How does a binder grip a surface where greasy side chains lie right beside acids and amides? It has to cover the hydrocarbon while offering hydrogen bonds to the polar groups that it cuts off from water. That was the problem posed by this site, on a nuclear transport factor 2 family protein from an unclassified Paraflavitalea. All the structures and binding outcomes here were computed, and none was measured.

The target sequence was: MDNRKIITEFLDAFDKNDLEGILSHIAEDASWDILNDQKIVGKEALRKFFYDNQNMKVVSATREHFIVDGDRASVGGEAICKNMDSGDEYDMYYCDVYGLKNGKINNMVTYTINKKK

The starting binder, a nanobody, was: QVQLQESGGGLVQPGGSLRLSCAASGTSYRFNAAGWYRQAPGKERELVASIFLSTIEKYAESVEGRFTISRDNVKNTLYLQMNSLKPEDTAMYYCRDQNSKSWGQGTQVTVSS

Here is the predicted structure of the unmutated complex.
Amino acid sequence: MDNRKIITEFLDAFDKNDLEGILSHIAEDASWDILNDQKIVGKEALRKFFYDNQNMKVVSATREHFIVDGDRASVGGEAICKNMDSGDEYDMYYCDVYGLKNGKINNMVTYTINKKK
Amino acid sequence: QVQLQESGGGLVQPGGSLRLSCAASGTSYRFNAAGWYRQAPGKERELVASIFLSTIEKYAESVEGRFTISRDNVKNTLYLQMNSLKPEDTAMYYCRDQNSKSWGQGTQVTVSS
């Protein structure tokens, strides 16, 4: 299975809000560094994070830049996330940088940028 | 169940400043998406400012450039720094996060000369 397909399936799981689908692509010792926010280490910590925040849904995301080079990848574009309880939306530019190992996402670094006012 | 407590309101002159705090109870609690709302007498509640992932900020047009939302993940606290306060900012202020199901008691801000 090539790494482009793995990342595509991972992102498609976010689009479906399929939390176990998301987790199925993540290594047991994986990390997610959401820059300026928090770093989450370990698959079980990531599971808790996703379930604690399951009312936050990606309602739109583009993949305008999708680069894969061996076991590294980067996906960038625009995203809208929505709090499904309150209706509040968050509109952003994003860039995710991935490291993969043995067909699983081993680390991810996420950059988010406010859009213009 | 996580409980949010607003504080920091008070009486201030026009042009003054206040900093509101919203403390979350619980040792493992973390904000993800959170915001400040306000309600003046006879008016509907309105969003004042919100923050997502500590980086994605949104402001009501009436407060942009004067108010700053921020959060401290160590203290599990959401802040609203309010500068250049105007009488129109007089309201009860409330915080909510991604898990809020009801409104708290709020903290009163009164701007009067």

Residues were numbered sequentially along each chain, without an antibody numbering scheme. The binder's CDR2 loop lay across the target's M56, Y90 and M92, reaching out to D37 and N114, while CDR1 and CDR3 met the target's helical N53. Each trial made substitutions in the best design so far, the parent, and was compared with it.

We began with I56V/E57Y in CDR2. The binder's I56 packed against target Y90, M92, T112 and I113, and its E57 made a backbone hydrogen bond to target N114. The pair had no appreciable effect on predicted binding, so the parent stayed. Valine kept only Y90 and M92, while tyrosine preserved the backbone bond and leaned on N114. Either the lost packing mattered little or the tyrosine made up for it.

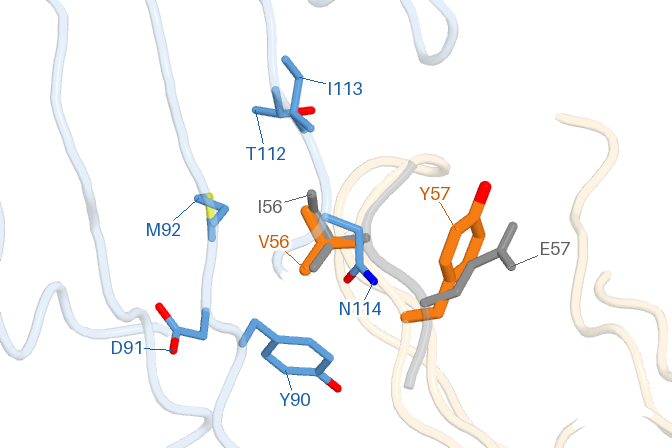
I56V/E57Y near target Y90, M92 and N114, with old side chains in gray, new ones in orange and target residues in blue. Dashes in these pictures mark polar contacts in a single prediction; the description keeps to bonds found in a majority of the models.

I56Y put an aromatic ring in place of that same isoleucine. Against the parent, the prediction was a tie, and the variant was set aside. The tyrosine still covered target Y90 and M92, hydrogen-bonded to T112 and reached N114, but the binder's A33 and S50 lost their packing on Y90. There seemed to be room for a ring, with gains and losses balancing.

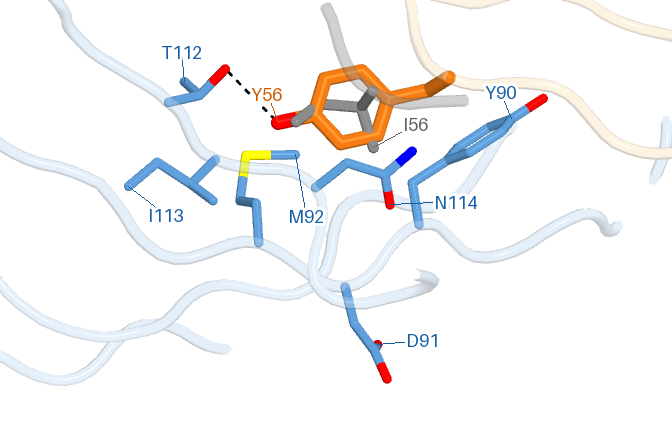
I56Y beside target Y90, M92, T112 and N114.

N32Y changed a CDR1 asparagine that touched and hydrogen-bonded to target N53. Predicted affinity was essentially unchanged, and the asparagine stayed. The ring gave up the hydrogen bond and spread over target F49, N53 and M56, plausibly an even trade of polar contact for packing.

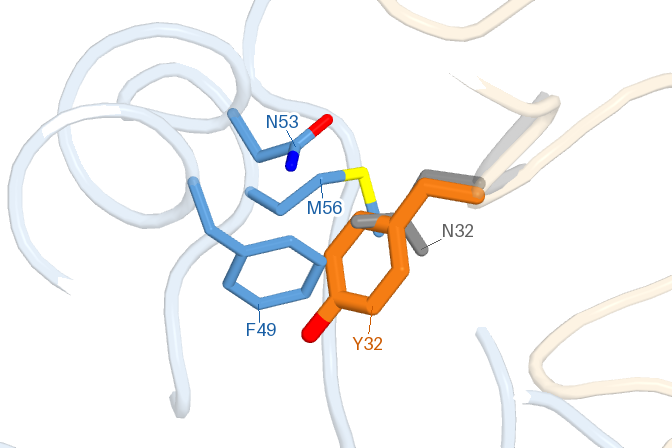
N32Y with target F49, N53 and M56.

I56L/Q98E paired an isomer of the isoleucine lying on target Y90 and M92 with a change in CDR3, where Q98 hydrogen-bonded to target N53 and, through its backbone, to N55. The outcome was a predicted loss of binding, and the pair was dropped. Glutamate lost those bonds and sat near target D88, like charge against like. Leucine kept only the contacts that valine had kept, so repulsion was a reasonable suspect, though leucine's shape may have contributed.

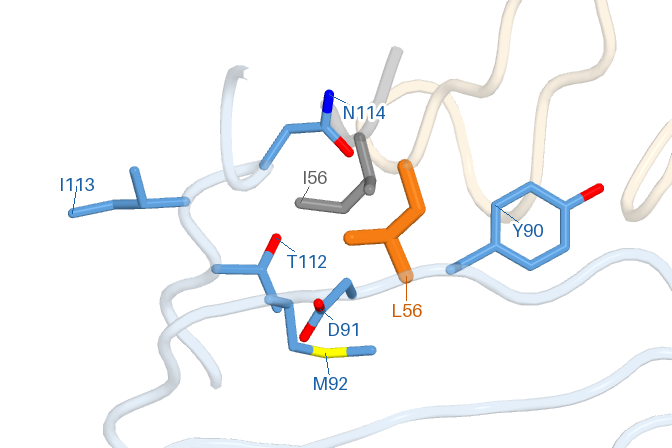
I56L among target Y90, M92, T112 and I113.

F52S/I56T put small hydroxyl side chains at both of the binder's main hydrophobic contacts. F52 had rested on target M56, C81, Y90 and M92, with I56 sharing the last two. With these substitutions, affinity was expected to fall sharply, and neither was kept. No reliable bound structure emerged. Probably too little hydrocarbon remained to cover that patch, although the blame could not be divided.

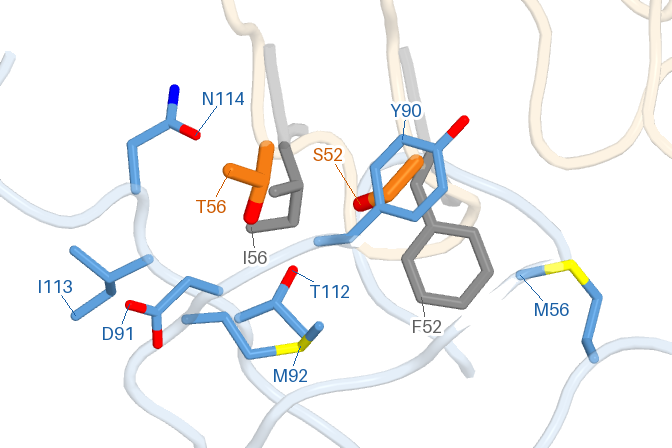
F52S/I56T laid onto the earlier design's pose, near target M56, Y90 and M92.

A33N/T55V moved polarity in opposite directions. In CDR1, A33 touched target M56 and Y90, and in CDR2, T55 hydrogen-bonded to target T112 and N114. What did that do to the binder? It left predicted affinity about level, and the parent stood. Asparagine added hydrogen bonds to target N83 and Y90, whereas valine, lacking threonine's hydroxyl, only grazed its neighbors. The changes may have offset each other, or both may have been minor.

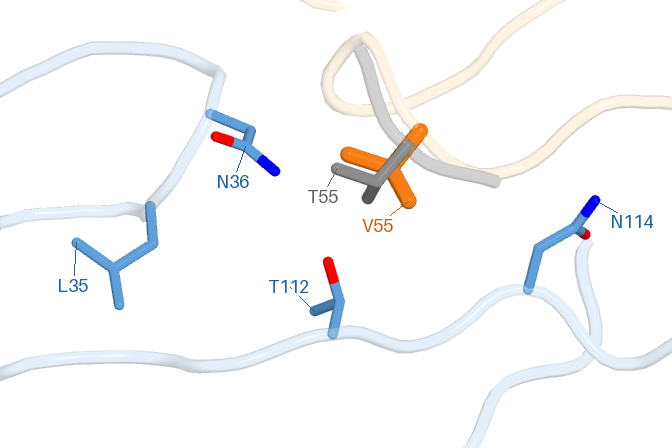
T55V beside target L35, N36, T112 and N114.

I51Y/K58G altered two CDR2 residues that scarcely met the target, I51 brushing its Y90 and K58 its E89. The pair greatly weakened predicted binding and was discarded. The variant could not be placed with confidence, and such faint contacts did not explain why. Position 51 usually faces into a nanobody's own core, so a bulky ring there, or a flexible glycine nearby, might have unsettled the loop.

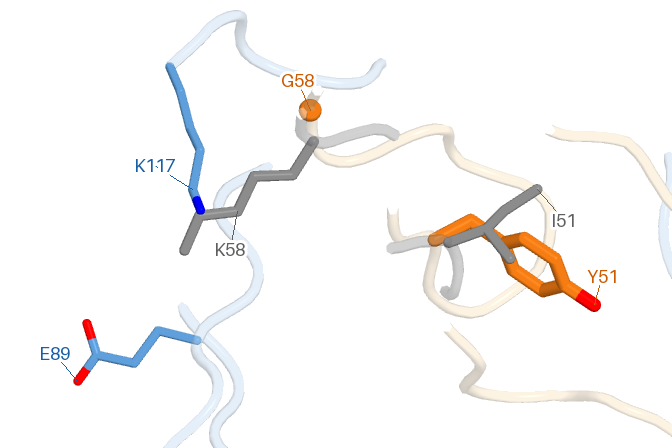
I51Y/K58G with target E89 and K117.

S54K offered a positive charge to target D37, which the binder's serine had touched and hydrogen-bonded. In the modelled comparison, the advantage went to the parent. Lysine lay against D37 but formed neither a hydrogen bond nor a salt bridge. A short hydroxyl apparently suited this acid better, perhaps because the binder's framework R71 already supplied its charge partner.

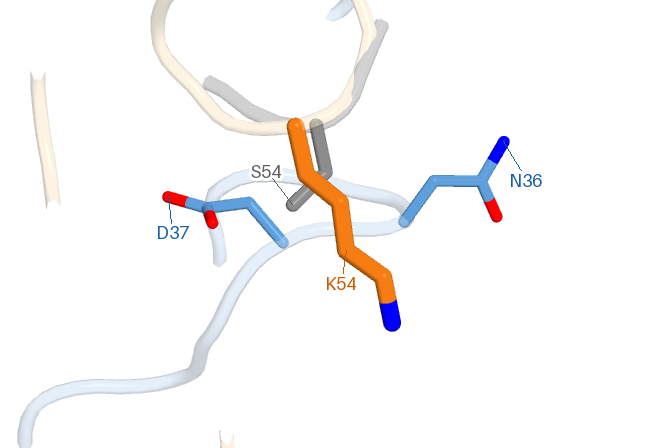
S54K next to target N36 and D37.

I51Y/L53D combined tyrosine at the position that skimmed target Y90 with aspartate in place of the CDR2 leucine resting on target I34. Predicted affinity was greatly reduced, and the parent was retained. No convincing complex formed. An acid would be a poor neighbor for the target's greasy I34 and acidic D37, but I51Y was common to this collapse and the previous one, and might have sufficed.

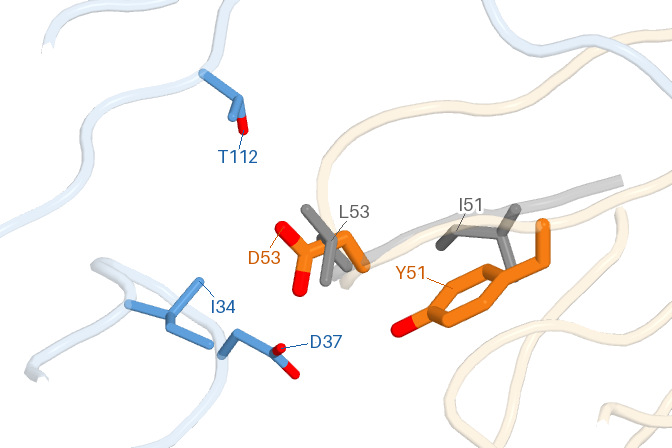
I51Y/L53D near target I34, D37 and T112.

F52I exchanged the ring lying on target M56, C81, Y90 and M92 for a branched aliphatic chain. The outcome was no real change in predicted binding, so phenylalanine remained. Isoleucine held M56 and Y90 while losing C81 and M92. A sizeable hydrophobic group seemed to be enough here, even without aromaticity.

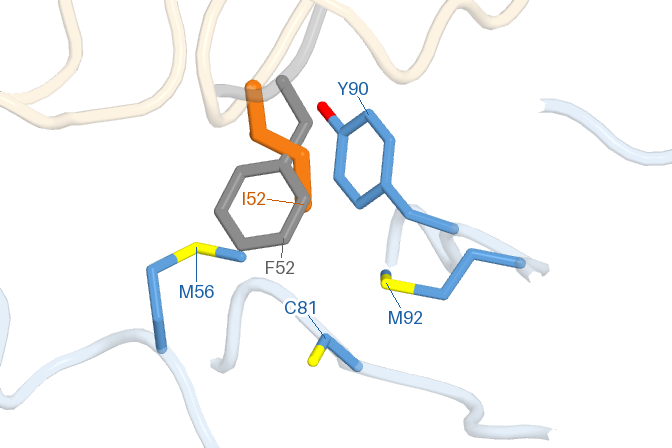
F52I against target M56, C81, Y90 and M92.

I51L/F52V shrank that same phenylalanine further and replaced the neighboring isoleucine, which hardly touched target Y90. Affinity was expected to decrease, and the pair was not kept. Valine reached only Y90, leucine made no lasting target contact, and the binder's N32 lost hold of target N53. Valine was probably too small for the patch, although disturbing position 51 could also have cost something.

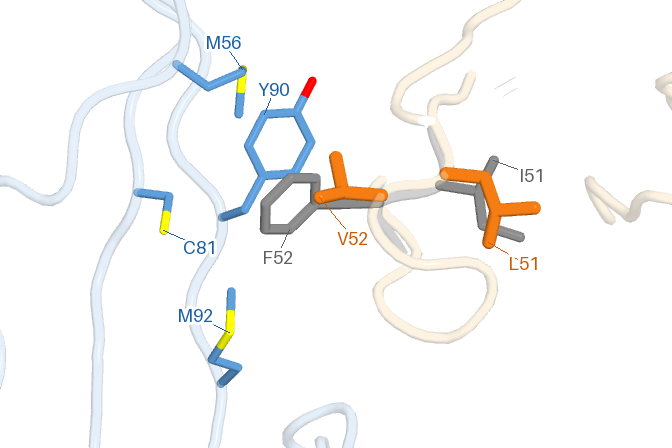
I51L/F52V with target M56, C81, Y90 and M92.

Q98N shortened the CDR3 amide whose residue hydrogen-bonded to target N53 and N55. This kept computed affinity roughly where it was, and glutamine stayed. Asparagine preserved both bonds and touched target M56, suggesting that the neutral amide mattered more than its exact reach.

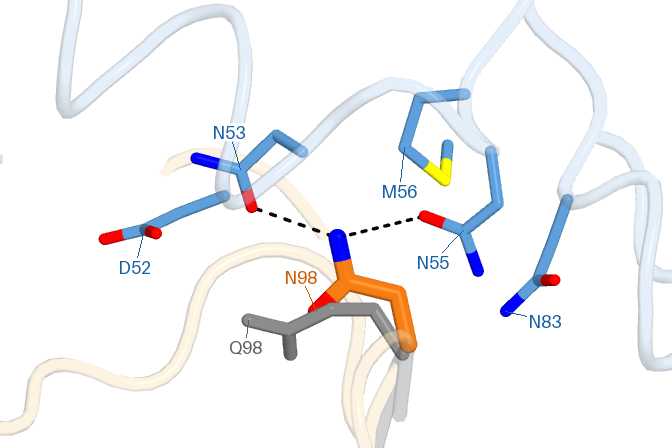
Q98N near target N53, N55 and M56.

K58N replaced the long CDR2 lysine that only grazed target E89. It improved predicted binding, and the variant became the parent. Asparagine hydrogen-bonded to the backbone of E89. A short amide meeting a fixed main-chain group was probably worth more than a mobile charge that had formed no salt bridge.

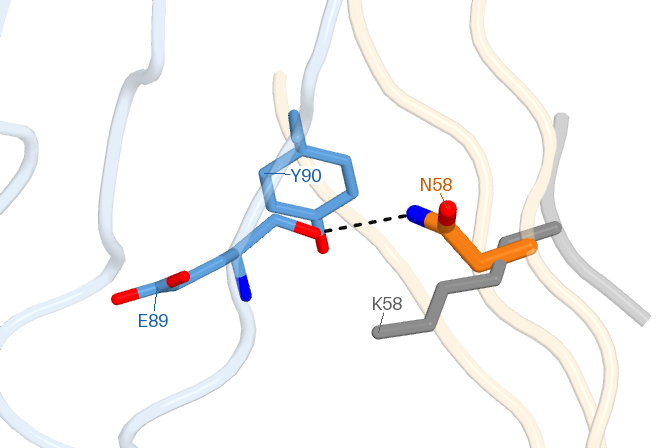
K58N beside target E89 and Y90.

L53Y/T55A enlarged the binder's leucine on target I34 and trimmed the threonine that hydrogen-bonded to target T112. The predicted advantage lay heavily with the parent, which was kept. The variant had no dependable bound arrangement. Since losing the threonine hydroxyl had been tolerated in A33N/T55V, crowding by tyrosine was the likelier cause, though alanine also removed bulk.

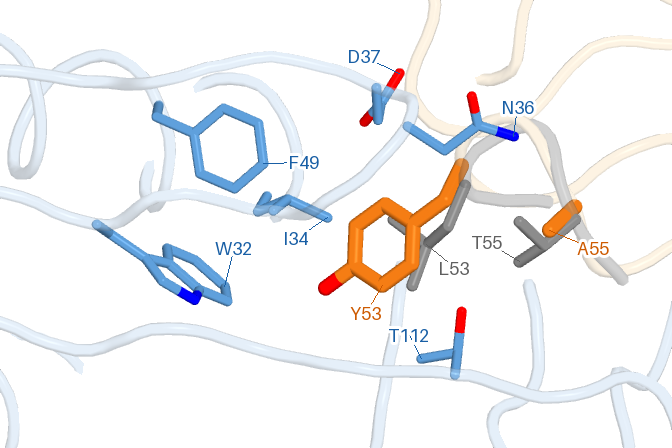
L53Y/T55A near target I34, D37, F49 and T112.

S50F/S54N enlarged two CDR2 serines, the first lying against target Y90 and the second bonded to target D37. Modelled affinity was much reduced, and both serines stayed. No trustworthy complex was found. Phenylalanine may have collided with Y90, and asparagine may have fitted D37 poorly, as lysine seemed to, but the effects were not separated.

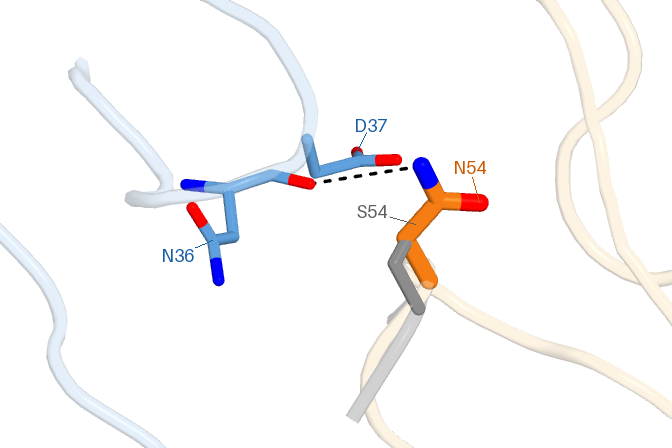
S54N next to target N36 and D37.

N32S/E57T brought in small hydroxyl side chains where the binder's N32 bonded to target N53 and its E57 bonded to target N114 through the backbone alone. The outcome was a predicted gain in binding, and both were carried into a new parent. Serine engaged N53 through side chain and backbone and touched target F49. Threonine added a side-chain bond to N114, and the binder's Q98 gained one to the backbone of target D52. Better pairing with the target's amides, or removing an acid from beside an acidic surface, could have helped, and neither substitution could take sole credit.

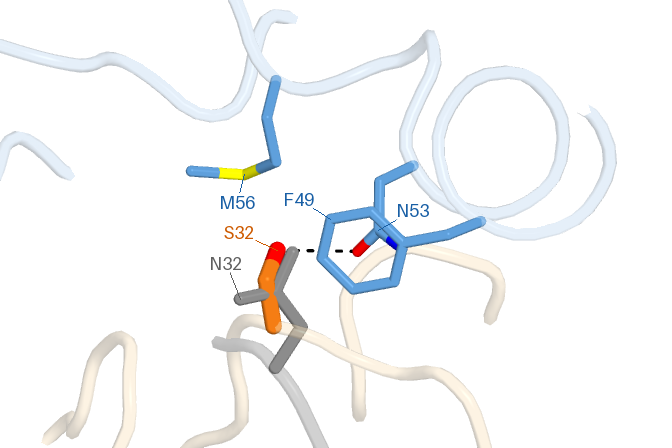
N32S with target F49, N53 and M56.

Y29S/I56L changed a CDR1 tyrosine with no persistent target contact, along with the isoleucine now touching target Y90, M92, T112, I113 and N114. Affinity was expected to drop, so the parent held. Serine also stayed clear of the target, leucine lost I113 and N114, and the binder's S32 lost its bonds to target N53. Leucine had now appeared in two weaker variants, but never alone, and removing the tyrosine might instead have loosened CDR1.

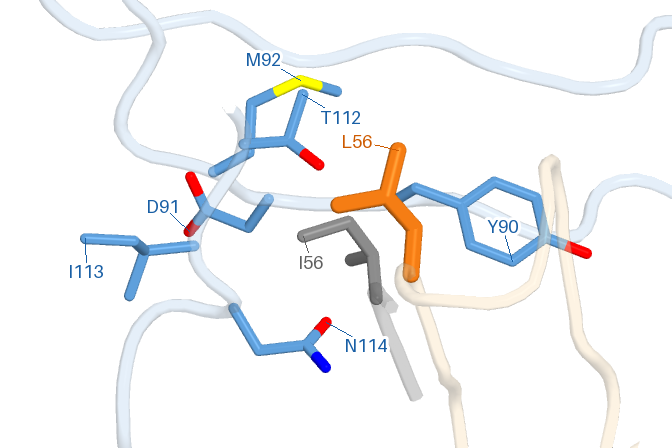
I56L near target Y90, M92, I113 and N114.

T55V/Q98F made two polar positions hydrophobic. The binder's T55 bonded to target T112 and N114, while its Q98 bonded to target D52, N53 and N55 and packed on M56. The pair lowered predicted affinity and was left behind. The backbone bonds to N114 and N55 survived, but the side-chain bonds vanished, and the ring lay against target N83. With valine tolerated earlier, the missing amide at 98 was the more likely cause.

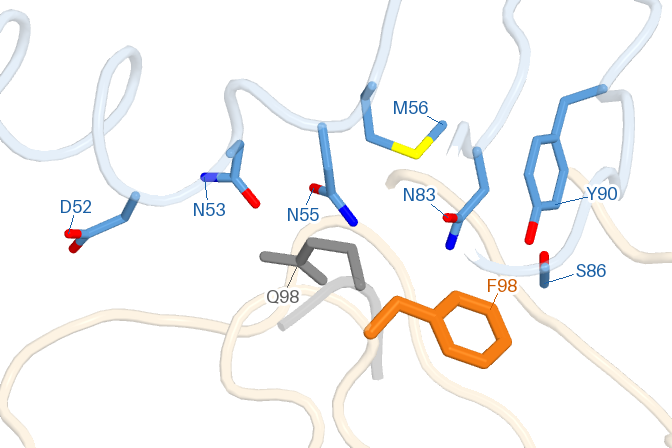
Q98F among target D52, N53, N55, M56 and N83.

A33N was tried on its own, replacing the alanine that touched target M56 and Y90. It had little effect on predicted binding and was not adopted. Asparagine again bonded to target N83 and Y90, but the binder's Q98 lost its bonds to target D52 and N53, and its Y37 lost target D88. The new hydrogen bonds appeared to come at the expense of existing ones.

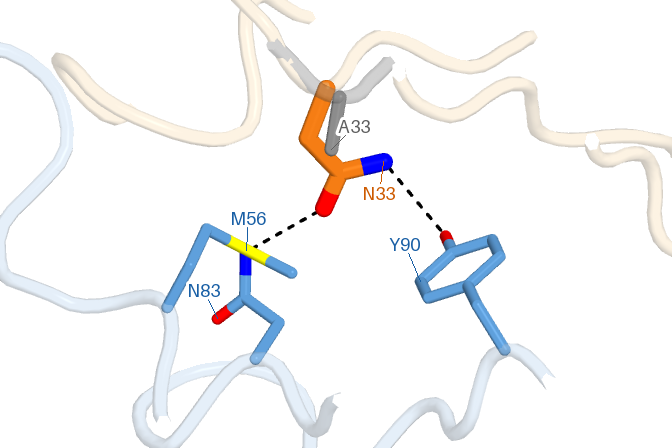
A33N with target M56, N83 and Y90.

The best design overall carried N32S/E57T/K58N. It had a confidently modelled interface and was predicted to bind far better than the start.

Its sequence was: QVQLQESGGGLVQPGGSLRLSCAASGTSYRFSAAGWYRQAPGKERELVASIFLSTITNYAESVEGRFTISRDNVKNTLYLQMNSLKPEDTAMYYCRDQNSKSWGQGTQVTVSS

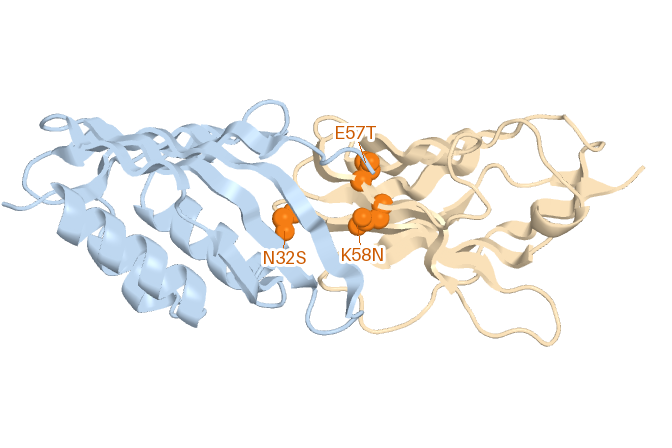
The whole final complex, with the target pale blue, the binder pale orange and side chains differing from the start as orange spheres.

So what did this target want? The predictions favored a hydrophobic center, with the binder's F52 and I56 covering the target's M56, Y90 and M92, and its L53 resting on target I34. Isoleucine was tolerated at 52 and tyrosine at 56, but neither was an advance.

Around that center, the predictions favored short, neutral hydrogen-bonding side chains. The binder's S54 served target D37, its N58 the backbone of target E89, and its T55 target T112. Its S32 and T57, which arrived together, served target N53 and N114, and an amide at 98 also met N53. From the binder's framework, R71 paired with target D37 and Y37 with target D88.

The predictions argued against lysine at binder position 54. More tentatively, because these came in pairs, they disfavored small residues at 52, bulky rings at 50, 51 or 53, an acid at 53 or 98, phenylalanine at 98 and leucine at 56. Added contacts often bought nothing, and the predicted gains came where small polar groups found partners while the hydrophobic center stayed intact.